Interviewer: The target is peptidyl-prolyl cis-trans isomerase.

Target sequence: MPQESAPAPQEPQKPGSVSEVLGDRKPPKIEKPAGDPPAELKIEDEIVGEGAEAKAGDVLTVHYSGVAWSTGEEFDSSWPREPFQFVLGRGMVIEGWDEGLLGMKVGGRRRIIIPPQLGYGPAGAGDAIGPNETLIFVCDLVAAQPM

Starting minibinder: RLEELEEILKKGELPEEAQEIVKFMVSMGYDFEAVDVEYDGEKKYAVKLFKPNYPDMEIFKDGDDYKFLYKI

This is the structural model for those sequences.
């Protein structure tokens, strides 16, 4: 019998495709909120993932939809495009993302309600986000891996 | 192209952590260019990272540290 070499090294952990991780998941529907927004960051896991836990310094691959609290209007979404990638905890995104996505597990869906001081503050962002706006993001974590 | 990136990173005087982040994002398919941006009323030499249909990111030296400008 030909002698086979040692087993191949274990394949490095690689992020799967969106469909491999999220299945048939559809963009979230974010309803217009009622009442006053929370004064502090609020985190709610709508689906708890079974994969790796996001840590500071990880590269996250995220699908997201964002809605302004005051209007209930969506100002951005990655769902018509590719998921967004960034390094968690390095100030590459608004502070509410860096704090709110920490500890999220791959495959999950997390709702984060971001007060203005952790978002775009008094300045807002372009025409879509006015001053002192509270933001609602629903994020689906496709991958979390070290740089 | 890699030599161009190295020159831009050095000219921007970015700390090593920032340089590592930029190089990683480029390895993930982001393109880059040097740009001037405005921050707190001042013009800053920044490295712009960009990818079609996603927000641009600009990074520049801030004291002994670094700062990103972002749209998310």
């Amino acid at each position: 019998m030909p002698q086979e070499s040692a087993p191949a090294p274990q394949e490095p952990q690689k992020p799967g495709s969106v469909s491999e991780v999220l299945g048939d998941r559809k963009p979230p529907k974010i309803e217009k909120p009622a009442g006053d927004p929370p004064a502090e960051l609020k985190i709610e896991d709508e689906i708890v993932g079974e994969g790796a836990e996001a840590k500071a310094g990880d590269v996250l691959t995220v699908h997201y939809s964002g809605v302004a609290w005051s209007t209930g209007e969506e100002f951005d979404s990655s769902w018509p495009r590719e998921p967004f990638q960034f390094v968690l905890g390095r100030g590459m995104v608004i502070e509410g993302w860096d704090e709110g996505l920490l500890g999220m597990k791959v495959g999950g869906r997390r709702r984060i309600i971001i007060p203005p001081q952790l978002g775009y503050g008094p300045a807002g962002a372009g025409d879509a986000i006015g001053p002192n706006e509270t933001l609602i993001f629903v994020c689906d974590l496709v991958a979390a891996q070290p740089m | 192209r890699l030599e161009e990136l190295e020159e831009i990173l050095k000219k921007g005087e970015l700390p090593e952590e920032a340089q590592e982040i930029v190089k990683f994002m480029v390895s993930m398919g982001y393109d880059f260019e040097a740009v001037d941006v405005e921050y707190d009323g001042e013009k800053k030499y920044a490295v712009k990272l960009f990818k079609p249909n996603y927000p641009d990111m600009e990074i520049f030296k801030d004291g002994d540290d670094y700062k990103f400008l972002y749209k998310i």

Designer: Every structure here, and every gain, loss or tie, is computed rather than measured.

Interviewer: The first trial changes the binder with Phe24Lys in helix 2, Phe68Leu in strand 4, and Tyr70Pro and Ile72Ala in the tail. The old residues touch target Val59 and Met147, Gly91 and Met92, Gly91 through Ile94, and Tyr64, Phe84 and Trp97, respectively.

Designer: Predicted affinity falls. Ala72 keeps its backbone hydrogen bonds but loses target Tyr64 and Trp97, while Pro70 loses Ile94. Reduced hydrophobic packing may contribute.

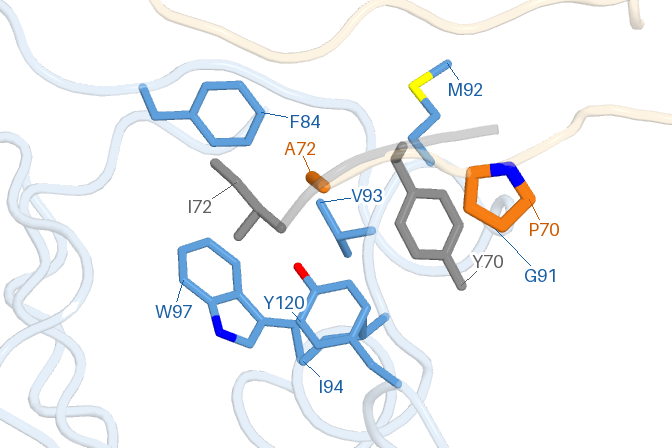
Ile72Ala and Tyr70Pro near target Phe84, Ile94 and Trp97, with old side chains gray, new ones orange and the target blue. Each close-up shows one of several predicted models, with close polar atoms joined by dashes; a bond that most other predictions lack is treated as absent in the text.

Interviewer: Next come Glu20Arg, Lys51Gly, Asn53Lys and Phe68Ser. Helical Glu20 and loop residue Lys51 only graze the target, Asn53's backbone bonds to target Arg81, and Phe68 covers Gly91 and Met92.

Designer: Predicted binding is much weaker. Lys53 forms a salt bridge with target Glu82, but Ser68 loses Gly91 and binder Tyr54 slips off Glu82 and Phe84. The charge pair apparently cannot compensate.

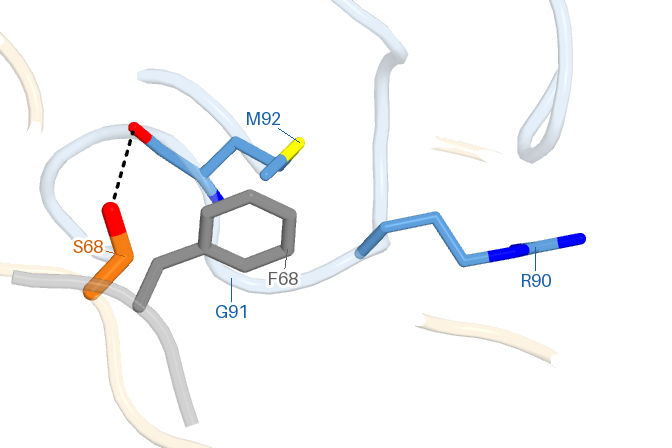
Phe68Ser beside target Arg90, Gly91 and Met92.

Interviewer: What about Phe24Tyr, Met25Arg, Tyr30Phe and Lys51Ala? Phe24 meets target Val59 and Met147, helical Met25 meets Met92, and the two loop residues make little contact.

Designer: Predicted affinity falls sharply, and no reliable pose emerges. Placing a charge against the target's oily Met92 is one possible cause.

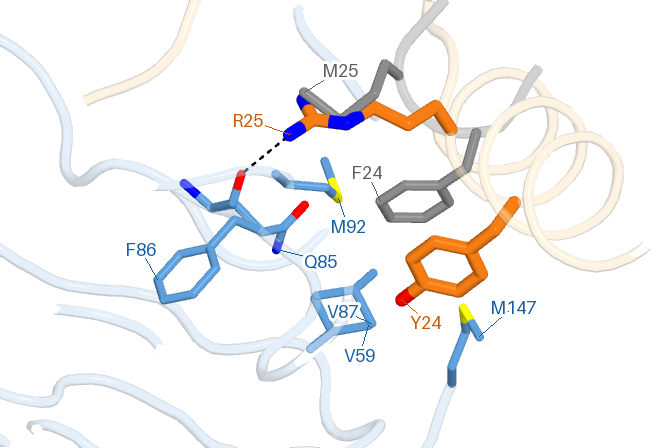
Phe24Tyr and Met25Arg with target Val59, Met92 and Met147.

Interviewer: And Tyr66Phe alone, in strand 4, where the ring brushes target Arg90?

Designer: Predicted affinity is essentially unchanged, so the change is not kept. Phe66 makes the same faint contact, suggesting the hydroxyl adds little here.

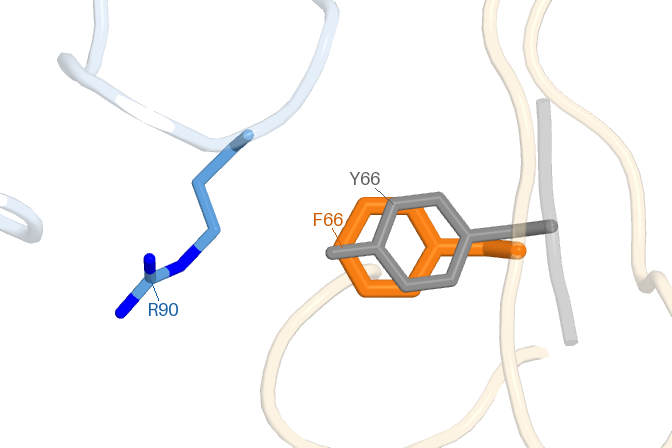
Tyr66Phe near target Arg90.

Interviewer: Take Glu17Leu, Glu20Asp, Tyr54Asn and Phe68Ala. Helical Glu17 pairs with target Arg90, Glu20 skims Met147, loop residue Tyr54 lies along Arg81 through Phe84 with two hydrogen bonds, and Phe68 covers Gly91 and Met92.

Designer: The set is computed to be unfavorable. The salt bridge goes, Asn54 and Ala68 hardly reach the target, and binder Ile72 loses its bond to target Ile94. The cost is probably shared.

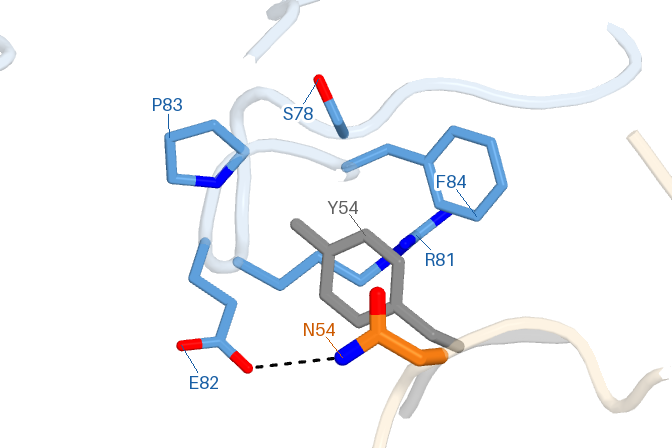
Tyr54Asn beside target Arg81 through Phe84.

Interviewer: What if Tyr66Arg alone replaces that light touch on target Arg90?

Designer: Predicted affinity is lower. Arg66 bonds to Arg90's backbone, but binder Tyr70 loses target Gly91 and Ile94. That lost packing, or repulsion between the arginines, may outweigh the bond.

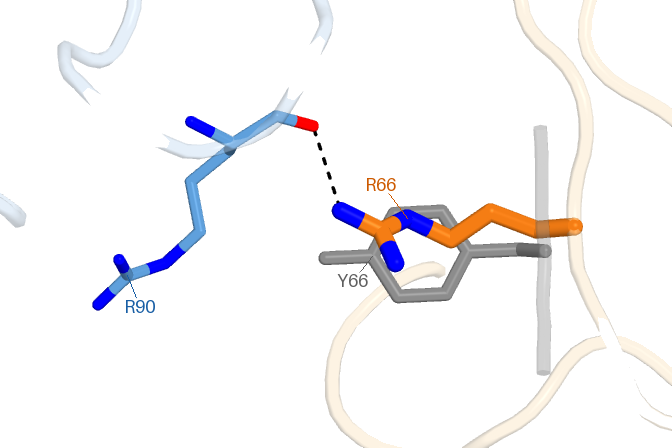
Tyr66Arg near target Arg90.

Interviewer: Phe24Val removes the ring resting on target Val59 and Met147. What happens?

Designer: Predicted affinity rises greatly, making this the best design so far. Val24 keeps only Met147, but binder Glu20, Met25 and Tyr30 gain contacts with target Met147, Phe86 and Gln85's backbone, respectively. A smaller hydrophobic group probably lets the helix settle closer.

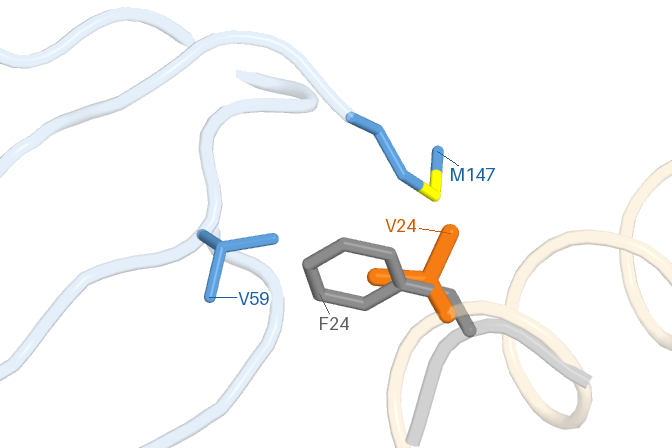
Phe24Val with target Val59 and Met147.

Interviewer: On that design, consider Glu17Gln, Val24Asn, Tyr54Phe and Lys71Ala. The old residues hold target Arg90, Met147, Glu82 through Phe84, and, through the tail's backbone, Tyr120.

Designer: Predicted binding is far weaker. Neutral Gln17 loses the salt bridge, Phe54 packs without hydrogen bonds, and Ala71 scarcely meets Tyr120. Polar Asn24 probably also suits Met147 poorly.

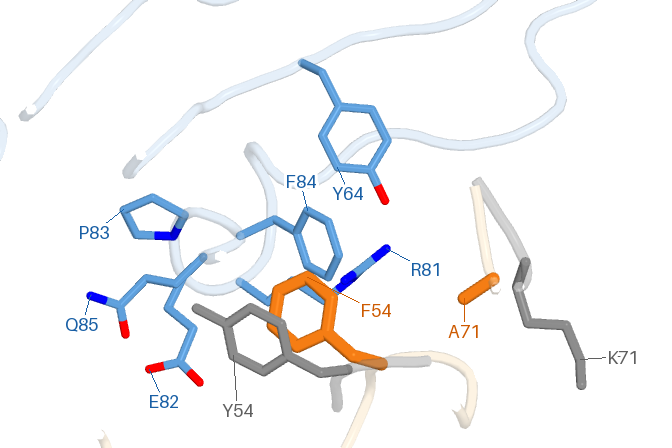
Tyr54Phe and Lys71Ala with target Tyr64, Glu82, Pro83 and Phe84.

Interviewer: How about Glu17Trp, Tyr54His, Met57Tyr and Lys71Ile? Met57, in strand 3, touches target Met92, while the others again hold Arg90, Glu82 through Phe84, and Tyr120.

Designer: Predicted affinity is much lower. Tyr57 adds target Phe84 and Gln85, and His54 still bonds to Pro83. However, the salt bridge, the Tyr120 bond and the contacts gained with Phe24Val disappear, which likely matters more.

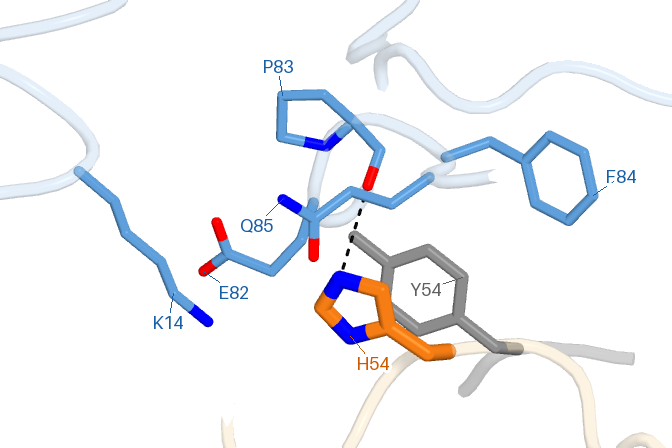
Tyr54His near target Glu82, Pro83 and Phe84.

Interviewer: Now Lys43Thr, Asn53Gly, Tyr54Gln and Tyr70Val. Lys43, in strand 2, has no lasting contact, Asn53 bonds to target Arg81, Tyr54 holds Glu82 through Phe84, and Tyr70 spans Gly91 through Ile94.

Designer: Predicted binding is stronger, and all four carry forward. Gly53 keeps the backbone bond, Gln54 bonds to Pro83 and touches Phe84, and Val70 retains Met92 and Val93. Contacts shrink, so they don't explain the gain, though neither tyrosine seems essential.

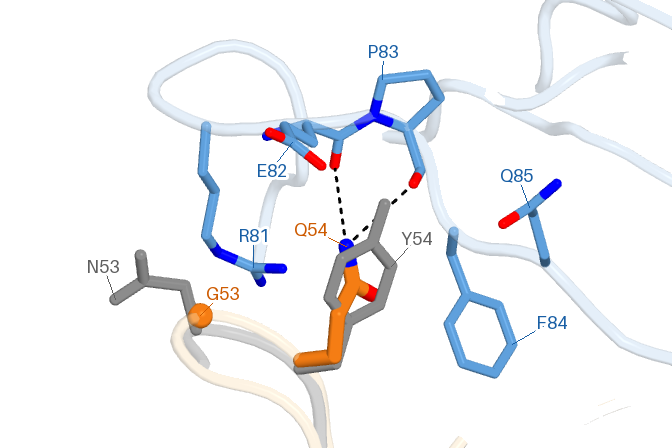
Tyr54Gln and Asn53Gly beside target Arg81, Pro83 and Phe84.

Interviewer: What of Pro55Leu, Val70Ala and Ile72Pro? Loop residue Pro55 touches target Phe84, Val70 touches Met92 and Val93, and Ile72 nestles among Tyr64, Phe84, Trp97 and Phe137.

Designer: Predicted affinity falls. Leu55 keeps Phe84, but Ala70 loses Met92, and Pro72 loses Tyr64, Phe137 and a bond to Tyr120. Proline probably fills this aromatic pocket less well.

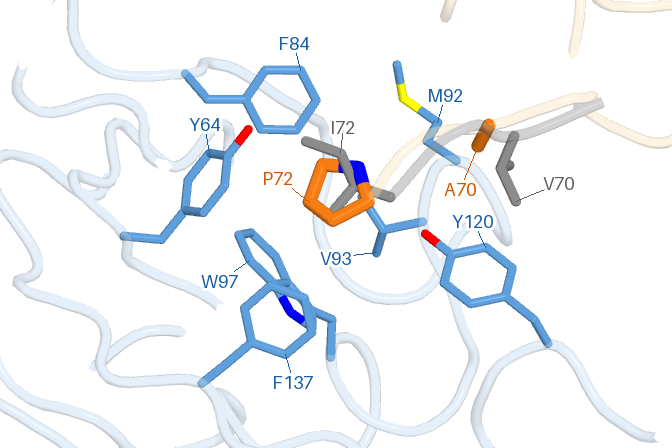
Ile72Pro and Val70Ala with target Tyr64, Phe84, Met92, Trp97 and Phe137.

Interviewer: Glu20Tyr, Met25Arg and Ser27Asn all lie in helix 2. Glu20 contacts target Met147, Met25 contacts Phe86 and Met92, and Ser27 grazes Gln13.

Designer: They are computed to be strongly unfavorable, leaving the pose uncertain. That happens both times Met25Arg appears, suggesting this hydrophobic patch resists charge, though the change is never isolated.

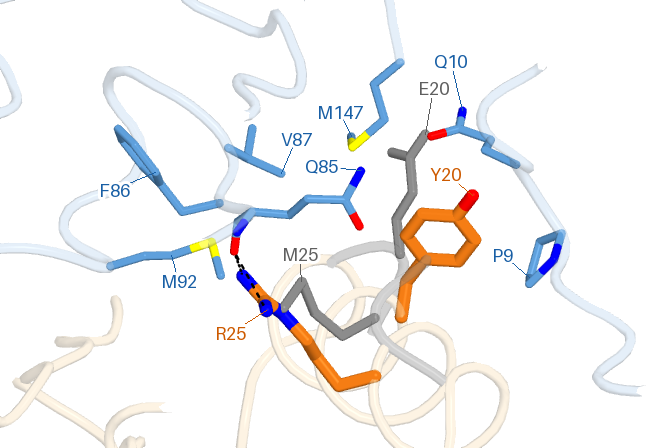
Met25Arg and Glu20Tyr with target Phe86, Met92 and Met147.

Interviewer: Then Lys51Arg, Phe68Asn and Lys71Ala? Lys51 skims target Glu82 and Gln85, Phe68 covers Gly91 and Met92, and Lys71's backbone bonds to Tyr120.

Designer: Predicted binding is weaker. Arg51 pairs with Glu82 and bonds to Gln85, Asn68 bonds to Met92's backbone, and Ala71 keeps its bond. Polar gains may not repay the loss of an aromatic ring.

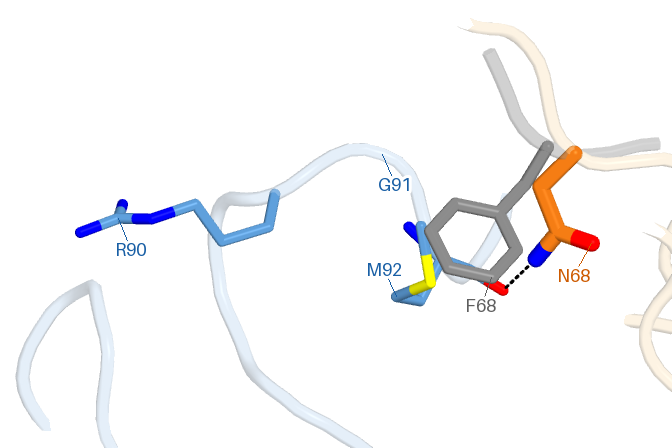
Phe68Asn near target Arg90, Gly91 and Met92.

Interviewer: Does Asp40Glu matter, in a loop with no stable target contact?

Designer: Predicted affinity holds level, and Asp40 stays. Glu40 keeps the charge and makes no steady contact either.

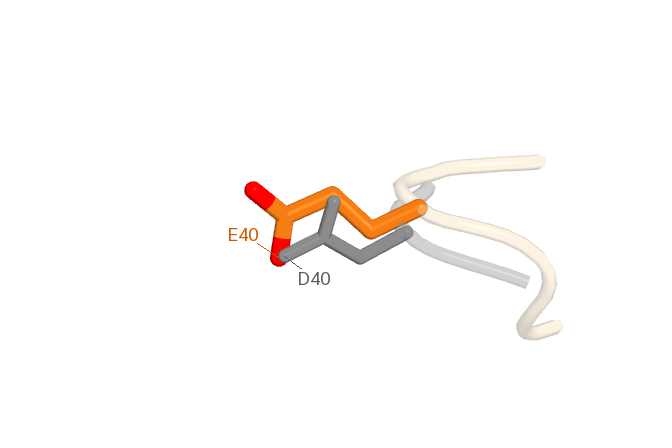
Asp40Glu, with no target residue close enough to draw.

Interviewer: Consider Glu17Val, Met28Ala and Ile72Thr. Glu17 pairs with target Arg90, helical Met28 touches Gln13, Val59 and Gln85, and Ile72 fills the aromatic pocket.

Designer: Predicted affinity falls steeply. Val17 and Ala28 retain only faint contacts, and Thr72 leaves the pocket, just grazing target Asp76. Two likely anchors go at once.

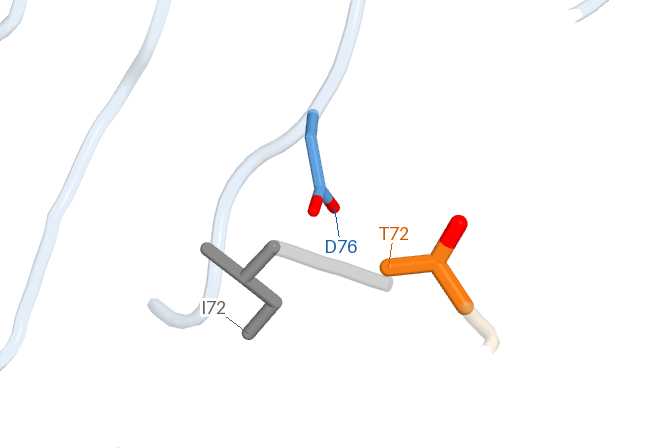
Ile72Thr near target Asp76, with the old binder overlaid on the new pose.

Interviewer: And Val22Ala, Met28Leu and Val70Asn? Helical Val22 has no steady contact, Met28 touches target Gln13, Val59 and Gln85, and Val70 touches Met92 and Val93.

Designer: Predicted affinity is higher, so all three join the best design so far. Leu28 keeps only Gln85 and Asn70 lets go, while binder Lys71 now packs against target Met92 and Val93 and bonds to Gly91's backbone. The rearranged tail may help, but no single change can be credited.

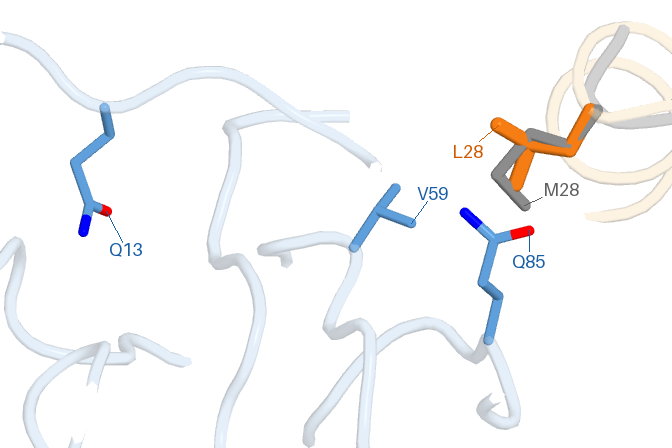
Met28Leu with target Gln13, Val59 and Gln85.

Interviewer: What about Tyr30Glu, Phe68Gln and Lys71Leu? Tyr30 brushes target Phe84 and Gln85, Phe68 rests on Met92, and Lys71 holds Gly91 through Val93 and Tyr120.

Designer: Predicted binding is considerably weaker. Gln68 adds bonds to the backbone of target Arg90 and Gly91, but Glu30 detaches and Leu71 keeps only Tyr120. Leucine may lack lysine's reach, and it has no amine for hydrogen bonding.

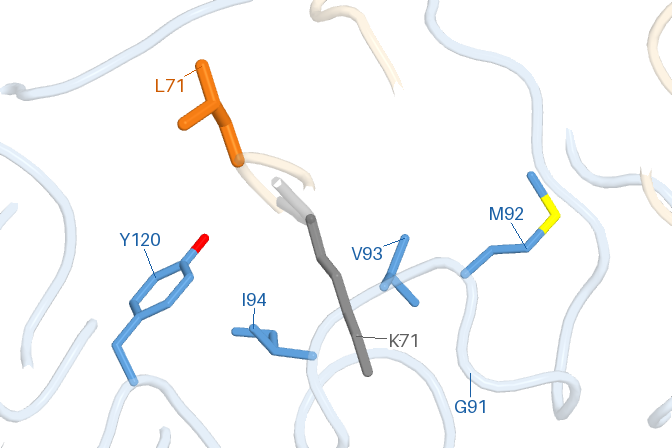
Lys71Leu near target Gly91, Met92, Val93 and Tyr120.

Interviewer: Take Glu17Pro, Lys51Arg and Phe68His, where the old residues pair with target Arg90, skim Gln85 and rest on Met92.

Designer: The combination is computed to be unfavorable. Arg51 pairs with target Glu82 and His68 touches Gly91 and Met92, but Pro17 loses Arg90. Proline could also distort the helix.

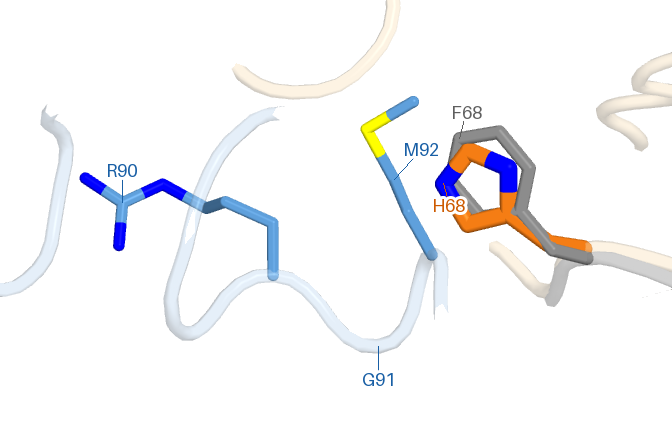
Phe68His beside target Arg90, Gly91 and Met92.

Interviewer: How do Glu20Met, Lys51Gly and Lys71Gln fare? Glu20 touches target Met147, Lys51 skims Gln85, and Lys71 holds Gly91 through Val93 and Tyr120.

Designer: Predicted affinity is lower. Met20 keeps Met147, Gly51 makes no steady contact, and Gln71 retains only the Tyr120 bond. Binder Ile72 also loses target Phe137, so a looser tail is a plausible cause.

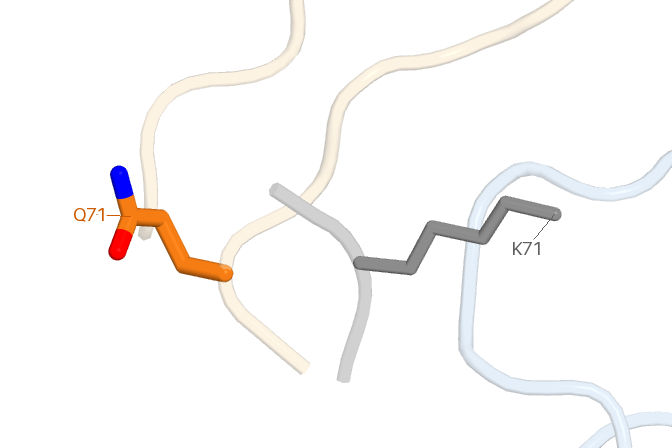
Lys71Gln, with the old binder overlaid on the new pose and no target residue close enough to draw.

Interviewer: Which design is best overall?

Designer: It carries Val22Ala, Phe24Val, Met28Leu, Lys43Thr, Asn53Gly, Tyr54Gln and Tyr70Asn. Its predicted binding is far stronger than the start's, with a confidently modelled interface.

Its sequence is: RLEELEEILKKGELPEEAQEIAKVMVSLGYDFEAVDVEYDGETKYAVKLFKPGQPDMEIFKDGDDYKFLNKI

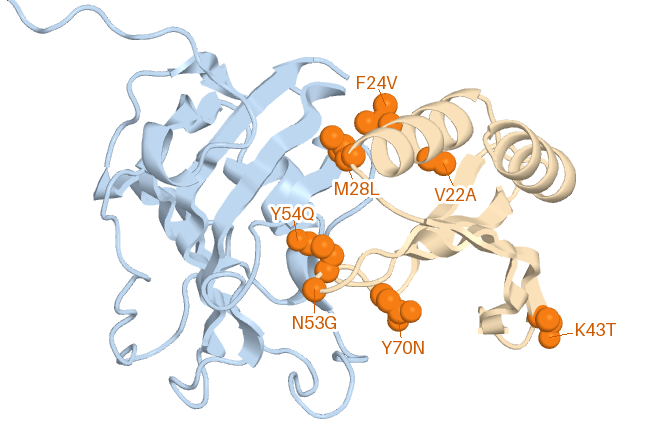
The whole final complex, with the target pale blue, the binder pale orange and changed side chains as orange spheres.

Interviewer: What does this target want from a binder?

Designer: The predictions favor hydrophobic Ile72 in the target's pocket of Tyr64, Phe84, Trp97 and Phe137, long Lys71 along target Gly91 through Val93, and acidic Glu17 opposite target Arg90. They favor nonpolar binder residues Ile21, Met25, Met57 and Phe68 around target Met92, and hydrogen bonds from binder Gly53 and Gln54 to target Arg81 and Pro83. The clearest preference is for compact valine over phenylalanine at binder position 24, beside target Met147.

They disfavor arginine at binder position 66 and, less certainly because those changes come in groups, arginine at 25, loss of the acid at 17, and smaller or more polar residues at 68 and 72.